Side-chain replacements in a minibinder against a TetR/AcrR family regulator

The target is a TetR/AcrR family transcriptional regulator from Actinomycetes.

Target sequence: MTSPAFQRARSAEAKQAREAAILDAARTLGRSRGVRDVTLTDIAAAVGMHKSALLRYFETREQIFLKLTAEGWQEWSAHLRAELETRSHTTAQEVAALIAAGLAARPLFCDLLAQAPMNLERNVSAETVRSFKLVTLDEIALIGTELRRLLGLSETQTVDLIATATSLAGALWQMATPGPRLRELYRSDPRLAHAVVELEPRLRRVLTAYLTGLEAGSPTAAEVSPAAPEPTTTGAAGSGQGAASPA

Starting binder sequence: MDYVEALADAGDPYAFFVYLNFYQFGGADPEGIRRDALHILRILRGEVEDDSEDARQIDALLDYLSQ

Predicted structure:
Amino acid sequence: MTSPAFQRARSAEAKQAREAAILDAARTLGRSRGVRDVTLTDIAAAVGMHKSALLRYFETREQIFLKLTAEGWQEWSAHLRAELETRSHTTAQEVAALIAAGLAARPLFCDLLAQAPMNLERNVSAETVRSFKLVTLDEIALIGTELRRLLGLSETQTVDLIATATSLAGALWQMATPGPRLRELYRSDPRLAHAVVELEPRLRRVLTAYLTGLEAGSPTAAEVSPAAPEPTTTGAAGSGQGAASPA
Amino acid sequence: MDYVEALADAGDPYAFFVYLNFYQFGGADPEGIRRDALHILRILRGEVEDDSEDARQIDALLDYLSQ
């Protein structure tokens, strides 16, 4: 008949199939409604499950969407690396265009990038955040290898570029996706259609300017004399945070 | 960064960008992250009208981060 090992493999396979179906439903709903407007009940209904049965696979909607965010990082990274791996030469403008086009083609990922730090990571376990952050760090490192090869950037500069690009994509997505009230207003008056931020061209322009600035003014760290930070104007102004350091 | 986080929570998209950037990467090189945030904000400032709400929001962050 069946062995215990065979039954365990079939049970694990069945669980993975259910998790994939849940993730697929969440992806579809997130694309159509926006991540913030999808409830756990909506996802359960889409897969034909009671909400209580869905909780056996994921504890919260935030966990589901954080998993999709990690998958979005992996997928976007693989796409970008495939575009870069075949090149021996490139320009700041070409890299900026590739990054902008790739992120703009992935609206769900941009939505998730905006949601993750403020809304998703705050509502899951520390272990879930750790697992997510490790995926993010791995993908940043993989992309960075190609960017250092093609543009001669330092490791710090490649991390900063990827951080800036993904953070800006999230922020621009928020600006480009008005709420239902404003969406209705813009639909009703064609003269207001030009007020909507276009994510791809703005992201491309900003990243081009950013990368061009790095190339022009970025000597190697070994050649730069230590510059003292500019003195804060408030060194004697009483208690409070220093202006030069984040928390 | 409590100031920047409060603005981001209130819906300021430029503060949201600054917060994301510092949240993800500020621990190892806080001066570099501040410099990068200023650089991006200056680029964004050039793309908005001088008397807009966007300009006021960006200028407030530029002033804060430059102190």
């Amino acid at each position: 008949m069946t062995s215990p090992a065979f039954q365990r493999a079939r049970s694990a396979e069945a669980k993975q199939a259910r998790e994939a179906a849940i993730l697929d439903a969440a992806r579809t709903l997130g694309r159509s409604r926006g991540v913030r407007d999808v409830t756990l009940t909506d996802i359960a209904a889409a897969v034909g499950m009671h909400k209580s049965a869905l909780l056996r696979y994921f504890e919260t909607r935030e966990q589901i969407f954080l998993k999709l965010t990690a998958e979005g990082w992996q997928e976007w990274s693989a796409h970008l690396r495939a575009e870069l791996e075949t090149r021996s030469h490139t320009t700041a403008q070409e890299v900026a265009a590739l990054i902008a086009a790739g992120l703009a083609a992935r609206p769900l990922f941009c939505d998730l990038l905006a949601q993750a730090p403020m809304n998703l990571e705050r509502n899951v376990s520390a272990e879930t955040v750790r697992s997510f952050k490790l995926v993010t760090l791995d993908e940043i490192a993989l992309i960075g290898t190609e960017l250092r090869r093609l543009l001669g950037l330092s490791e710090t500069q490649t991390v900063d570029l990827i951080a800036t690009a993904t953070s800006l994509a999230g922020a621009l997505w928020q600006m480009a996706t008005p709420g239902p009230r404003l969406r209705e207003l813009y639909r009703s008056d064609p003269r207001l259609a030009h007020a909507v931020v276009e994510l791809e061209p703005r992201l491309r322009r900003v990243l081009t300017a950013y990368l061009t600035g790095l190339e022009a003014g970025s000597p190697t760290a070994a050649e730069v004399s230590p510059a003292a930070p500019e003195p804060t104007t408030t060194g004697a102004a009483g208690s409070g945070q220093g202006a030069a350091s984040p928390a | 960064m409590d100031y920047v986080e409060a603005l981001a929570d209130a819906g300021d998209p430029y503060a949201f960008f600054v917060y994301l950037n510092f949240y993800q990467f500020g621990g190892a090189d806080p001066e570099g992250i501040r410099r990068d945030a200023l650089h991006i904000l200056r680029i964004l400032r050039g793309e908005v009208e001088d008397d807009s709400e966007d300009a006021r929001q960006i200028d407030a962050l530029l002033d804060y981060l430059s102190q």

All structures and effects on binding here are computed, not measured, and reflect how a prediction model judges the interface.

1. We begin with the starting design as our reference and make the replacement P13W. Pro13, in the binder's second helix, rests against target Met175. The variant underperforms in silico, and the model can no longer place it on the target with confidence. Tryptophan is probably too bulky for a spot that holds a compact proline.

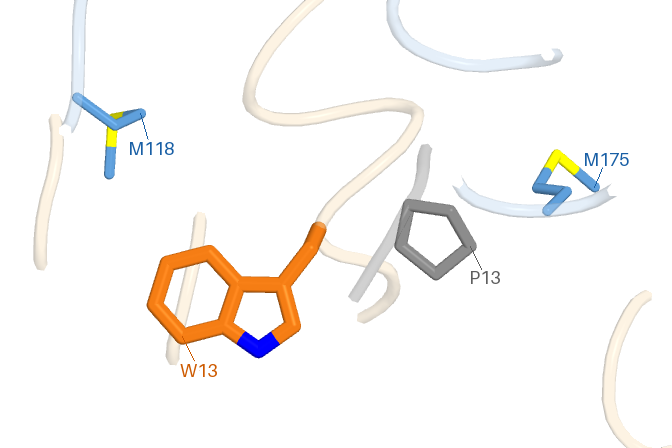
P13W laid onto the earlier design's pose, with the old side chain in gray, the new one in orange, and target Met118 and Met175 in blue. Here and below, any dashes link polar atoms that lie close in one sampled model; some don't hold up in repeat predictions, and the text doesn't count them.

2. Q67I changes the binder's last residue, a loop glutamine with no lasting contact to the target. Predicted affinity is essentially unchanged, so the reference stays. Isoleucine finds no stable partner either, which suggests that this end of the chain contributes little.

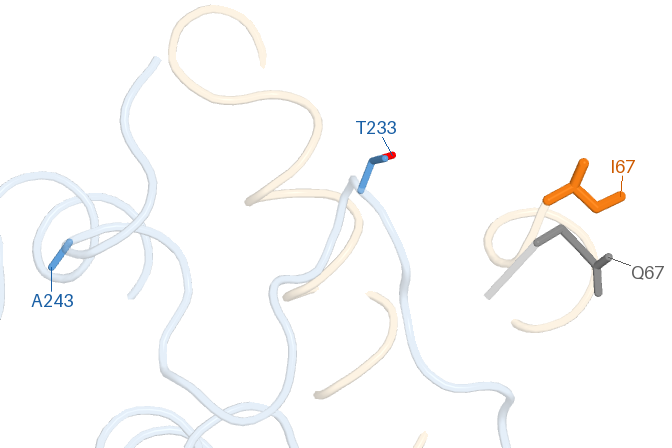
Q67I, shown with target Thr233 and Ala243.

3. Next, D9R reverses a charge in the binder's first helix, where Asp9 only grazes target Met118. This is predicted to boost binding greatly, and the variant becomes the reference. Arg9 lies against Met118 and hydrogen-bonds to its backbone, while the binder shifts and its Glu47 meets target Arg202. Arginine's reach and ability to donate hydrogen bonds seem to outweigh having the like charge of target Arg122 nearby.

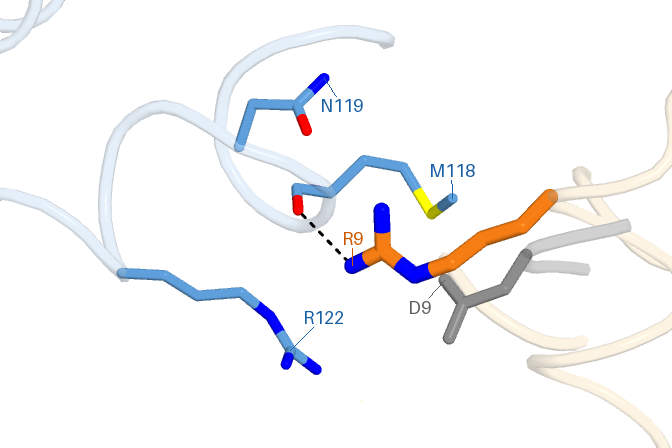
D9R, shown with target Met118, Asn119 and Arg122.

4. This step pairs F16Q with Q57A. In the binder's second helix, Phe16 touches target Ala114, Met118, Ala171 and Gln174; in its fourth, Gln57 brushes target His194. Predicted affinity is lower. Gln16 only skims Ala171 and Gln174, and Ala57 has no regular partner, although binder Ala8 now reaches Met118. Losing the ring's nonpolar surface is a plausible cause, but the two replacements cannot be separated here.

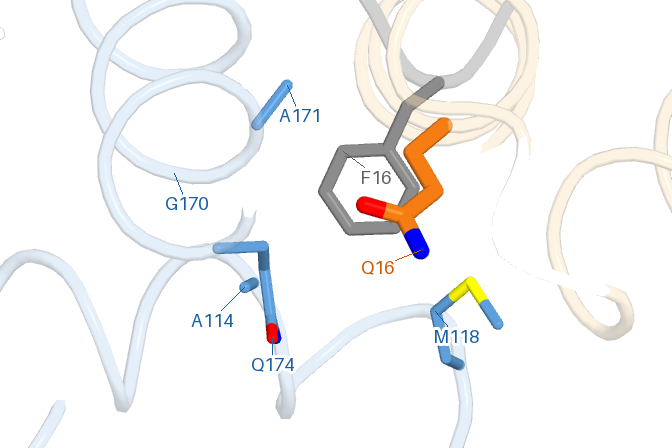
F16Q, shown with target Ala114, Met118, Ala171 and Gln174.

5. H39Q takes us to the binder's third helix, where His39 leans on target Tyr210. The variant performs about like the reference in silico and is not kept. Gln39 leans on the same tyrosine, though binder Glu47 loses its packing against target Arg202. Either polar side chain can apparently supply the tyrosine contact.

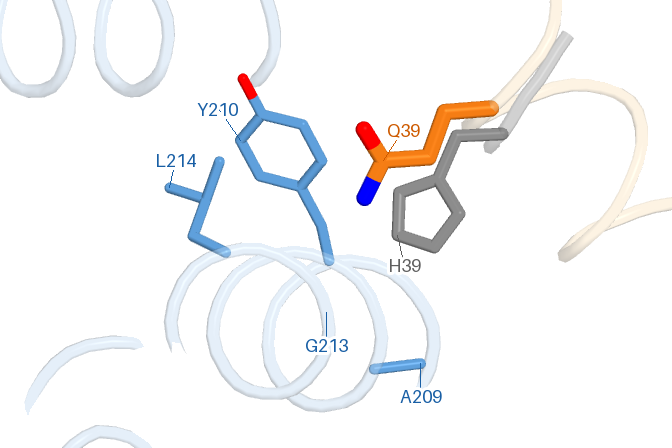
H39Q, shown with target Ala209, Tyr210, Gly213 and Leu214.

6. Back in the binder's second helix, F17L replaces a ring that sits against target Ser167 and Leu168. The replacement is predicted to diminish binding sharply. Leu17 touches both residues and adds target Ala171, but the binder moves and its Ile40 leaves target Val206. The site likely depends on the size and flat shape of phenylalanine as well as its hydrophobicity.

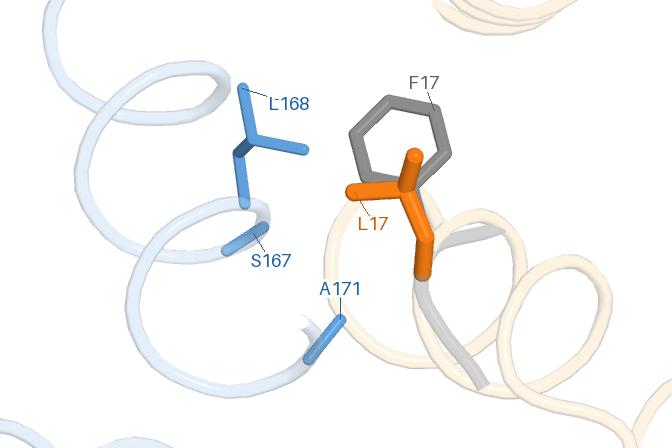
F17L, with the old binder laid onto the new pose, beside target Ser167, Leu168 and Ala171.

7. Now F16Q is combined with I40V. Binder Phe16 covers target Ala114, Met118, Ala171 and Gln174, and Ile40, in the binder's third helix, meets target Thr164, Val206 and Tyr210. The pair underperforms in silico. Gln16 retains only Ala171 and Gln174, and Val40 only Tyr210, while binder Phe17 picks up Thr164. Both replacements thin the nonpolar packing, so either could be responsible.

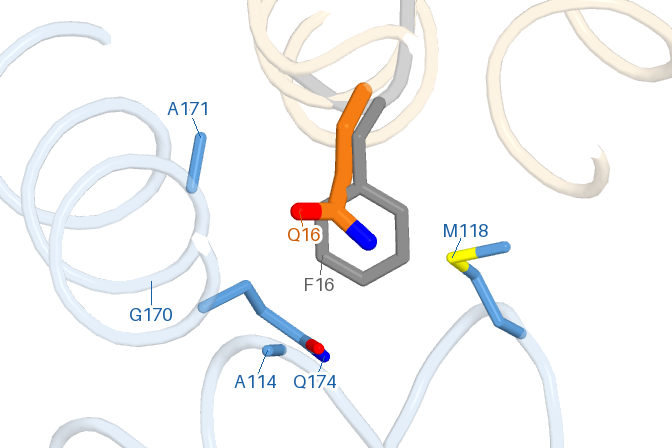
F16Q, drawn beside target Ala114, Met118, Ala171 and Gln174.

8. P13M and I43V come together. Binder Pro13 touches target Met175 and His194 in the reference, and Ile43, in the binder's third helix, nestles against target Val206, Ala209 and Tyr210. Predicted affinity is far lower, and no reliable bound arrangement emerges. Methionine may crowd the proline's site, or valine may leave a gap; this step cannot tell us which matters.

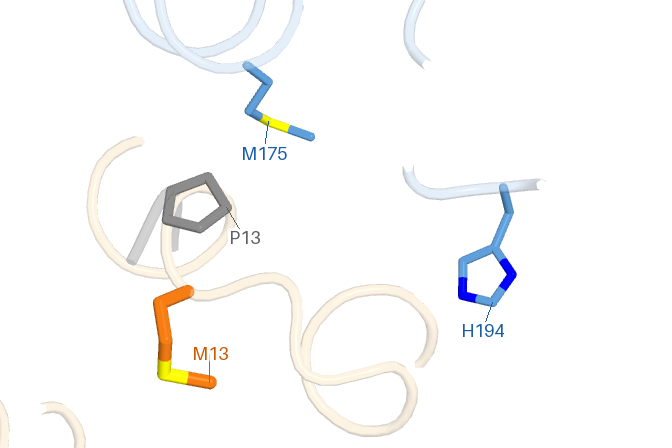
P13M, shown with target Met175 and His194.

9. Consider F16K with D36L. Binder Phe16 lies on target Ala114, Met118, Ala171 and Gln174. Asp36, in the binder's third helix, touches target Asp160 and Tyr210 and hydrogen-bonds to the tyrosine. The variant strongly outperforms the reference in silico, and both replacements are carried forward. Lys16 touches Met118 and Ala171, and Leu36 fits against Asp160 and Tyr210. Binder Arg9 gains a hydrogen bond to target Asn119, while binder Tyr14 and Ile40 release target Met175 and Val206, respectively. Removing the repulsion between two aspartates is an attractive explanation, with lysine's carbon chain partly standing in for the ring, but neither replacement is tested alone.

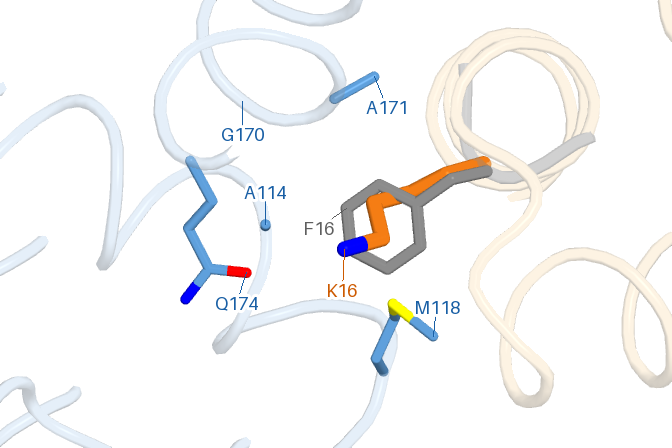
F16K, shown with target Ala114, Met118, Ala171 and Gln174.

10. L44R alters the binder's third helix where Leu44 contacts target Leu168 and Val206. It is predicted to diminish binding severely. The model cannot settle on a placement for this binder, presumably because a charged group is costly to bury among nonpolar side chains.

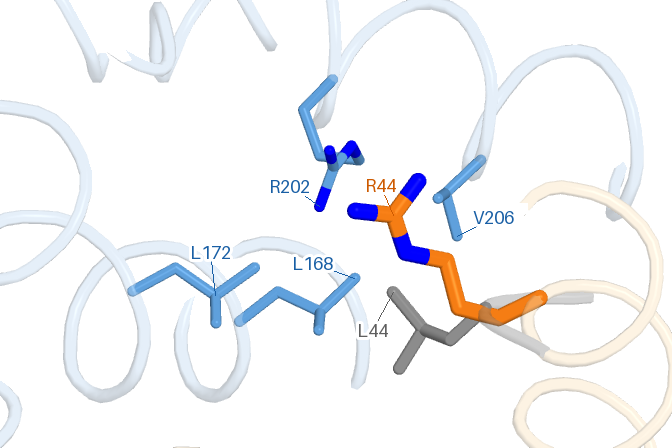
L44R laid onto the earlier design's pose, with target Leu168, Leu172, Arg202 and Val206.

11. With F17I we return to the binder phenylalanine on target Ser167 and Leu168. Predicted affinity is much lower. Ile17 touches target Leu168 and Ala171 but misses Ser167. Binder Lys16, Leu20 and Glu47 also lose packing against target Ala171, Gly170 and Arg202, respectively. As with leucine, a branched aliphatic side chain seems unable to reproduce the fit of the ring.

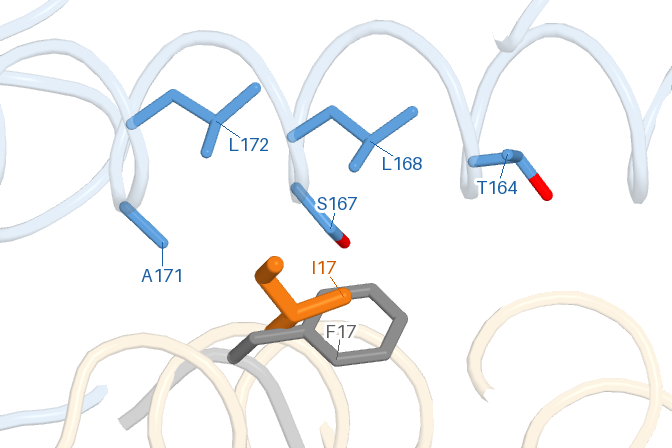
F17I, shown with target Thr164, Ser167, Leu168 and Ala171.

12. K16Q exchanges the binder lysine that lies along target Met118 and Ala171. In silico, this variant underperforms. Gln16 holds on to Ala171 alone, although binder Ala8 now contacts Met118. Every variant with Gln16 lacks that residue's contact with Met118, which suggests that the position needs more nonpolar reach than glutamine offers.

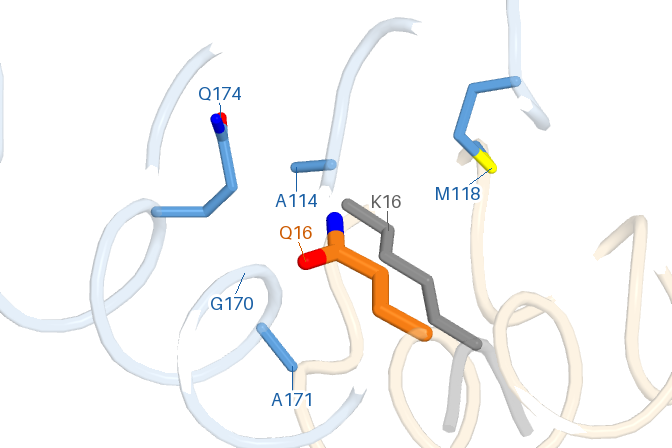
K16Q, shown with target Ala114, Met118, Ala171 and Gln174.

13. I40T puts a threonine where binder Ile40 touches target Thr164 and Tyr210. The design underperforms by a wide margin in silico. Thr40 keeps Thr164 and loses Tyr210, and new contacts from binder Lys16 to target Gln174 and binder Tyr19 to target Pro117 do not compensate. A shorter, polar side chain probably leaves this space poorly filled.

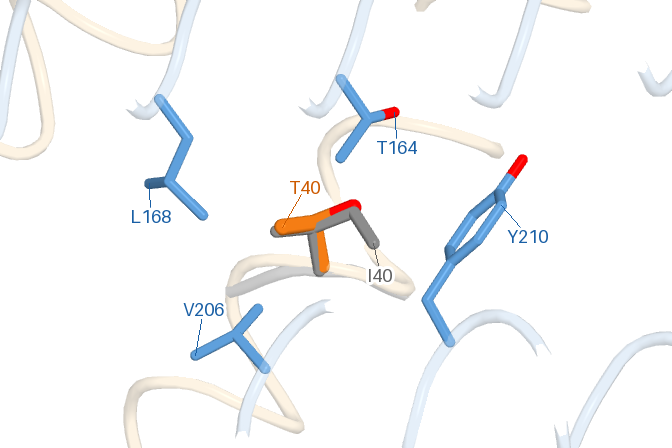
I40T, shown with target Thr164, Leu168, Val206 and Tyr210.

14. Two binder leucines change in L20V and L36V. Leu20, in the second helix, is surrounded by target Ala114, Pro117, Met118, Ser167, Gly170 and Ala171, while Leu36 meets target Asp160 and Tyr210. Together the replacements are predicted to diminish binding. Val36 keeps its partners, but Val20 reaches only Pro117 and Ser167, and several other contacts rearrange. That hints at an underfilled pocket at binder position 20, without ruling out a cost at 36.

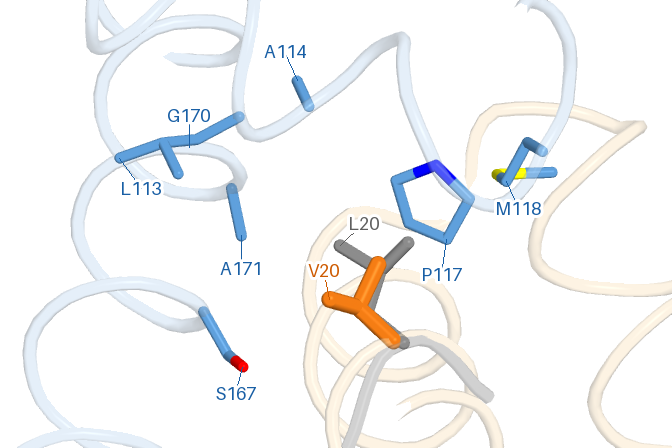
L20V, shown with target Ala114, Pro117, Met118, Ser167, Gly170 and Ala171.

15. Here L20V is joined by P13V. Binder Leu20 occupies the pocket we just saw, and binder Pro13 rests on target Met175. Predicted affinity comes out lower. Val13 touches target Ala171 and Met175, and binder Phe25 gains target Trp73, but Val20 is again left with target Pro117 and Ser167. The emptier pocket may be the cause, although losing the proline could contribute.

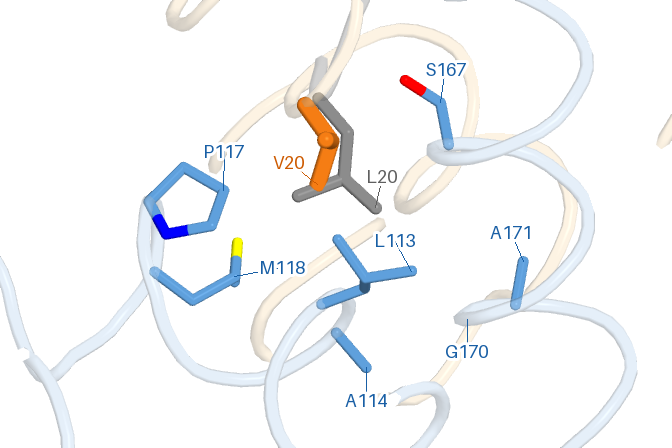
L20V, drawn beside target Ala114, Pro117, Met118, Ser167, Gly170 and Ala171.

16. L20S changes the same pocket leucine, and L44I changes the binder leucine on target Leu168 and Val206. This combination underperforms the reference in silico. Ile44 preserves both contacts, whereas Ser20 touches only target Ser167, with which it forms a hydrogen bond. Among other adjustments, binder Glu47 loses its salt bridge to target Arg202. The new hydrogen bond probably cannot repay the lost packing, though the serine's effect is not isolated.

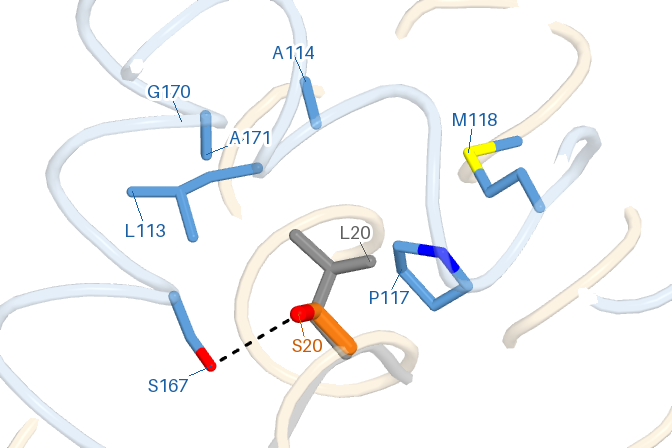
L20S, shown with target Ala114, Pro117, Met118, Ser167, Gly170 and Ala171.

17. I40P revisits the binder isoleucine that contacts target Thr164 and Tyr210. It is predicted to diminish binding. Pro40 scarcely reaches Thr164, binder Leu36 loses Tyr210, and the salt bridge from binder Glu47 to target Arg202 disappears, although binder Asn21 gains packing against target Ala163 and Ser167. Proline likely underfills the site and strains the helix. The contacts do not explain why it costs less than threonine.

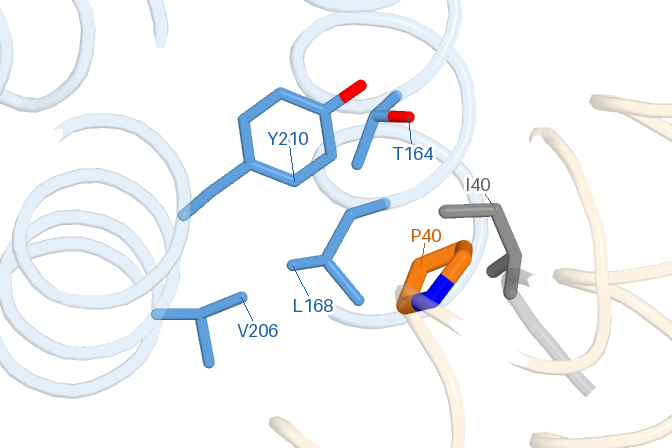
I40P, shown with target Thr164, Leu168, Val206 and Tyr210.

18. N21L lies in the binder's second helix, where Asn21 is linked to target Ser167 by a backbone hydrogen bond. Predicted affinity is higher, and the variant becomes the reference. Leu21 settles against target Ala163 and Ser167. Binder Tyr14 gains a hydrogen bond to target Arg202 and binder Tyr19 meets target Pro117, while binder Leu44 and Glu47 give up some packing. Leucine plausibly covers the small side chains on this target helix better than polar asparagine does.

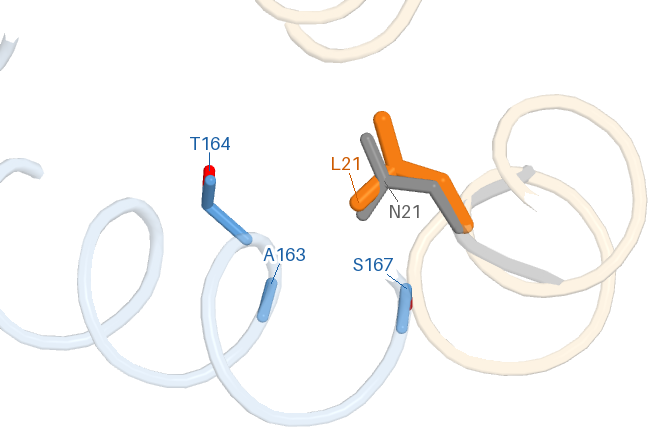
N21L, shown with target Ala163, Thr164 and Ser167.

The best design of the series carries D9R, F16K, N21L and D36L. Its predicted affinity is far higher than that of the start, and its interface is modelled with confidence.

Its sequence: MDYVEALARAGDPYAKFVYLLFYQFGGADPEGIRRLALHILRILRGEVEDDSEDARQIDALLDYLSQ

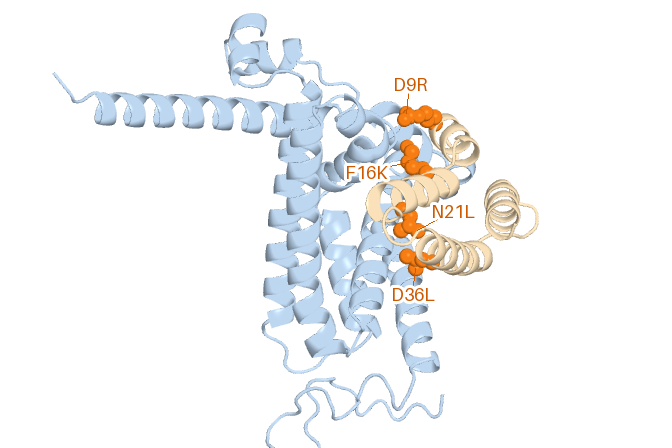
The whole final complex, with the target in pale blue, the binder in pale orange, and side chains that differ from the start as orange spheres.

So what does this target want? The predictions favor a largely nonpolar face built from the binder's second and third helices. On the second, they favor an aromatic Phe17 against target Ser167 and Leu168, a leucine at 21 over target Ala163, and a compact proline at 13 beside target Met175. Paired replacements also point to a full-length leucine at 20. On the third helix, they favor Ile40 against target Thr164 and Tyr210 and a nonpolar residue at 44 by target Val206. Ile43 and an uncharged Leu36 next to target Asp160 are supported only by paired replacements.

Around target Met118, the predictions favor long binder side chains: arginine at 9 to reach the backbone, and lysine over glutamine at 16. Binder positions 39 and 67 tolerate the replacements tried. The predictions argue against tryptophan at 13, leucine or isoleucine at 17, threonine or proline at 40, and arginine at 44, and more tentatively against shortening Leu20 or leaving an acidic residue facing target Asp160.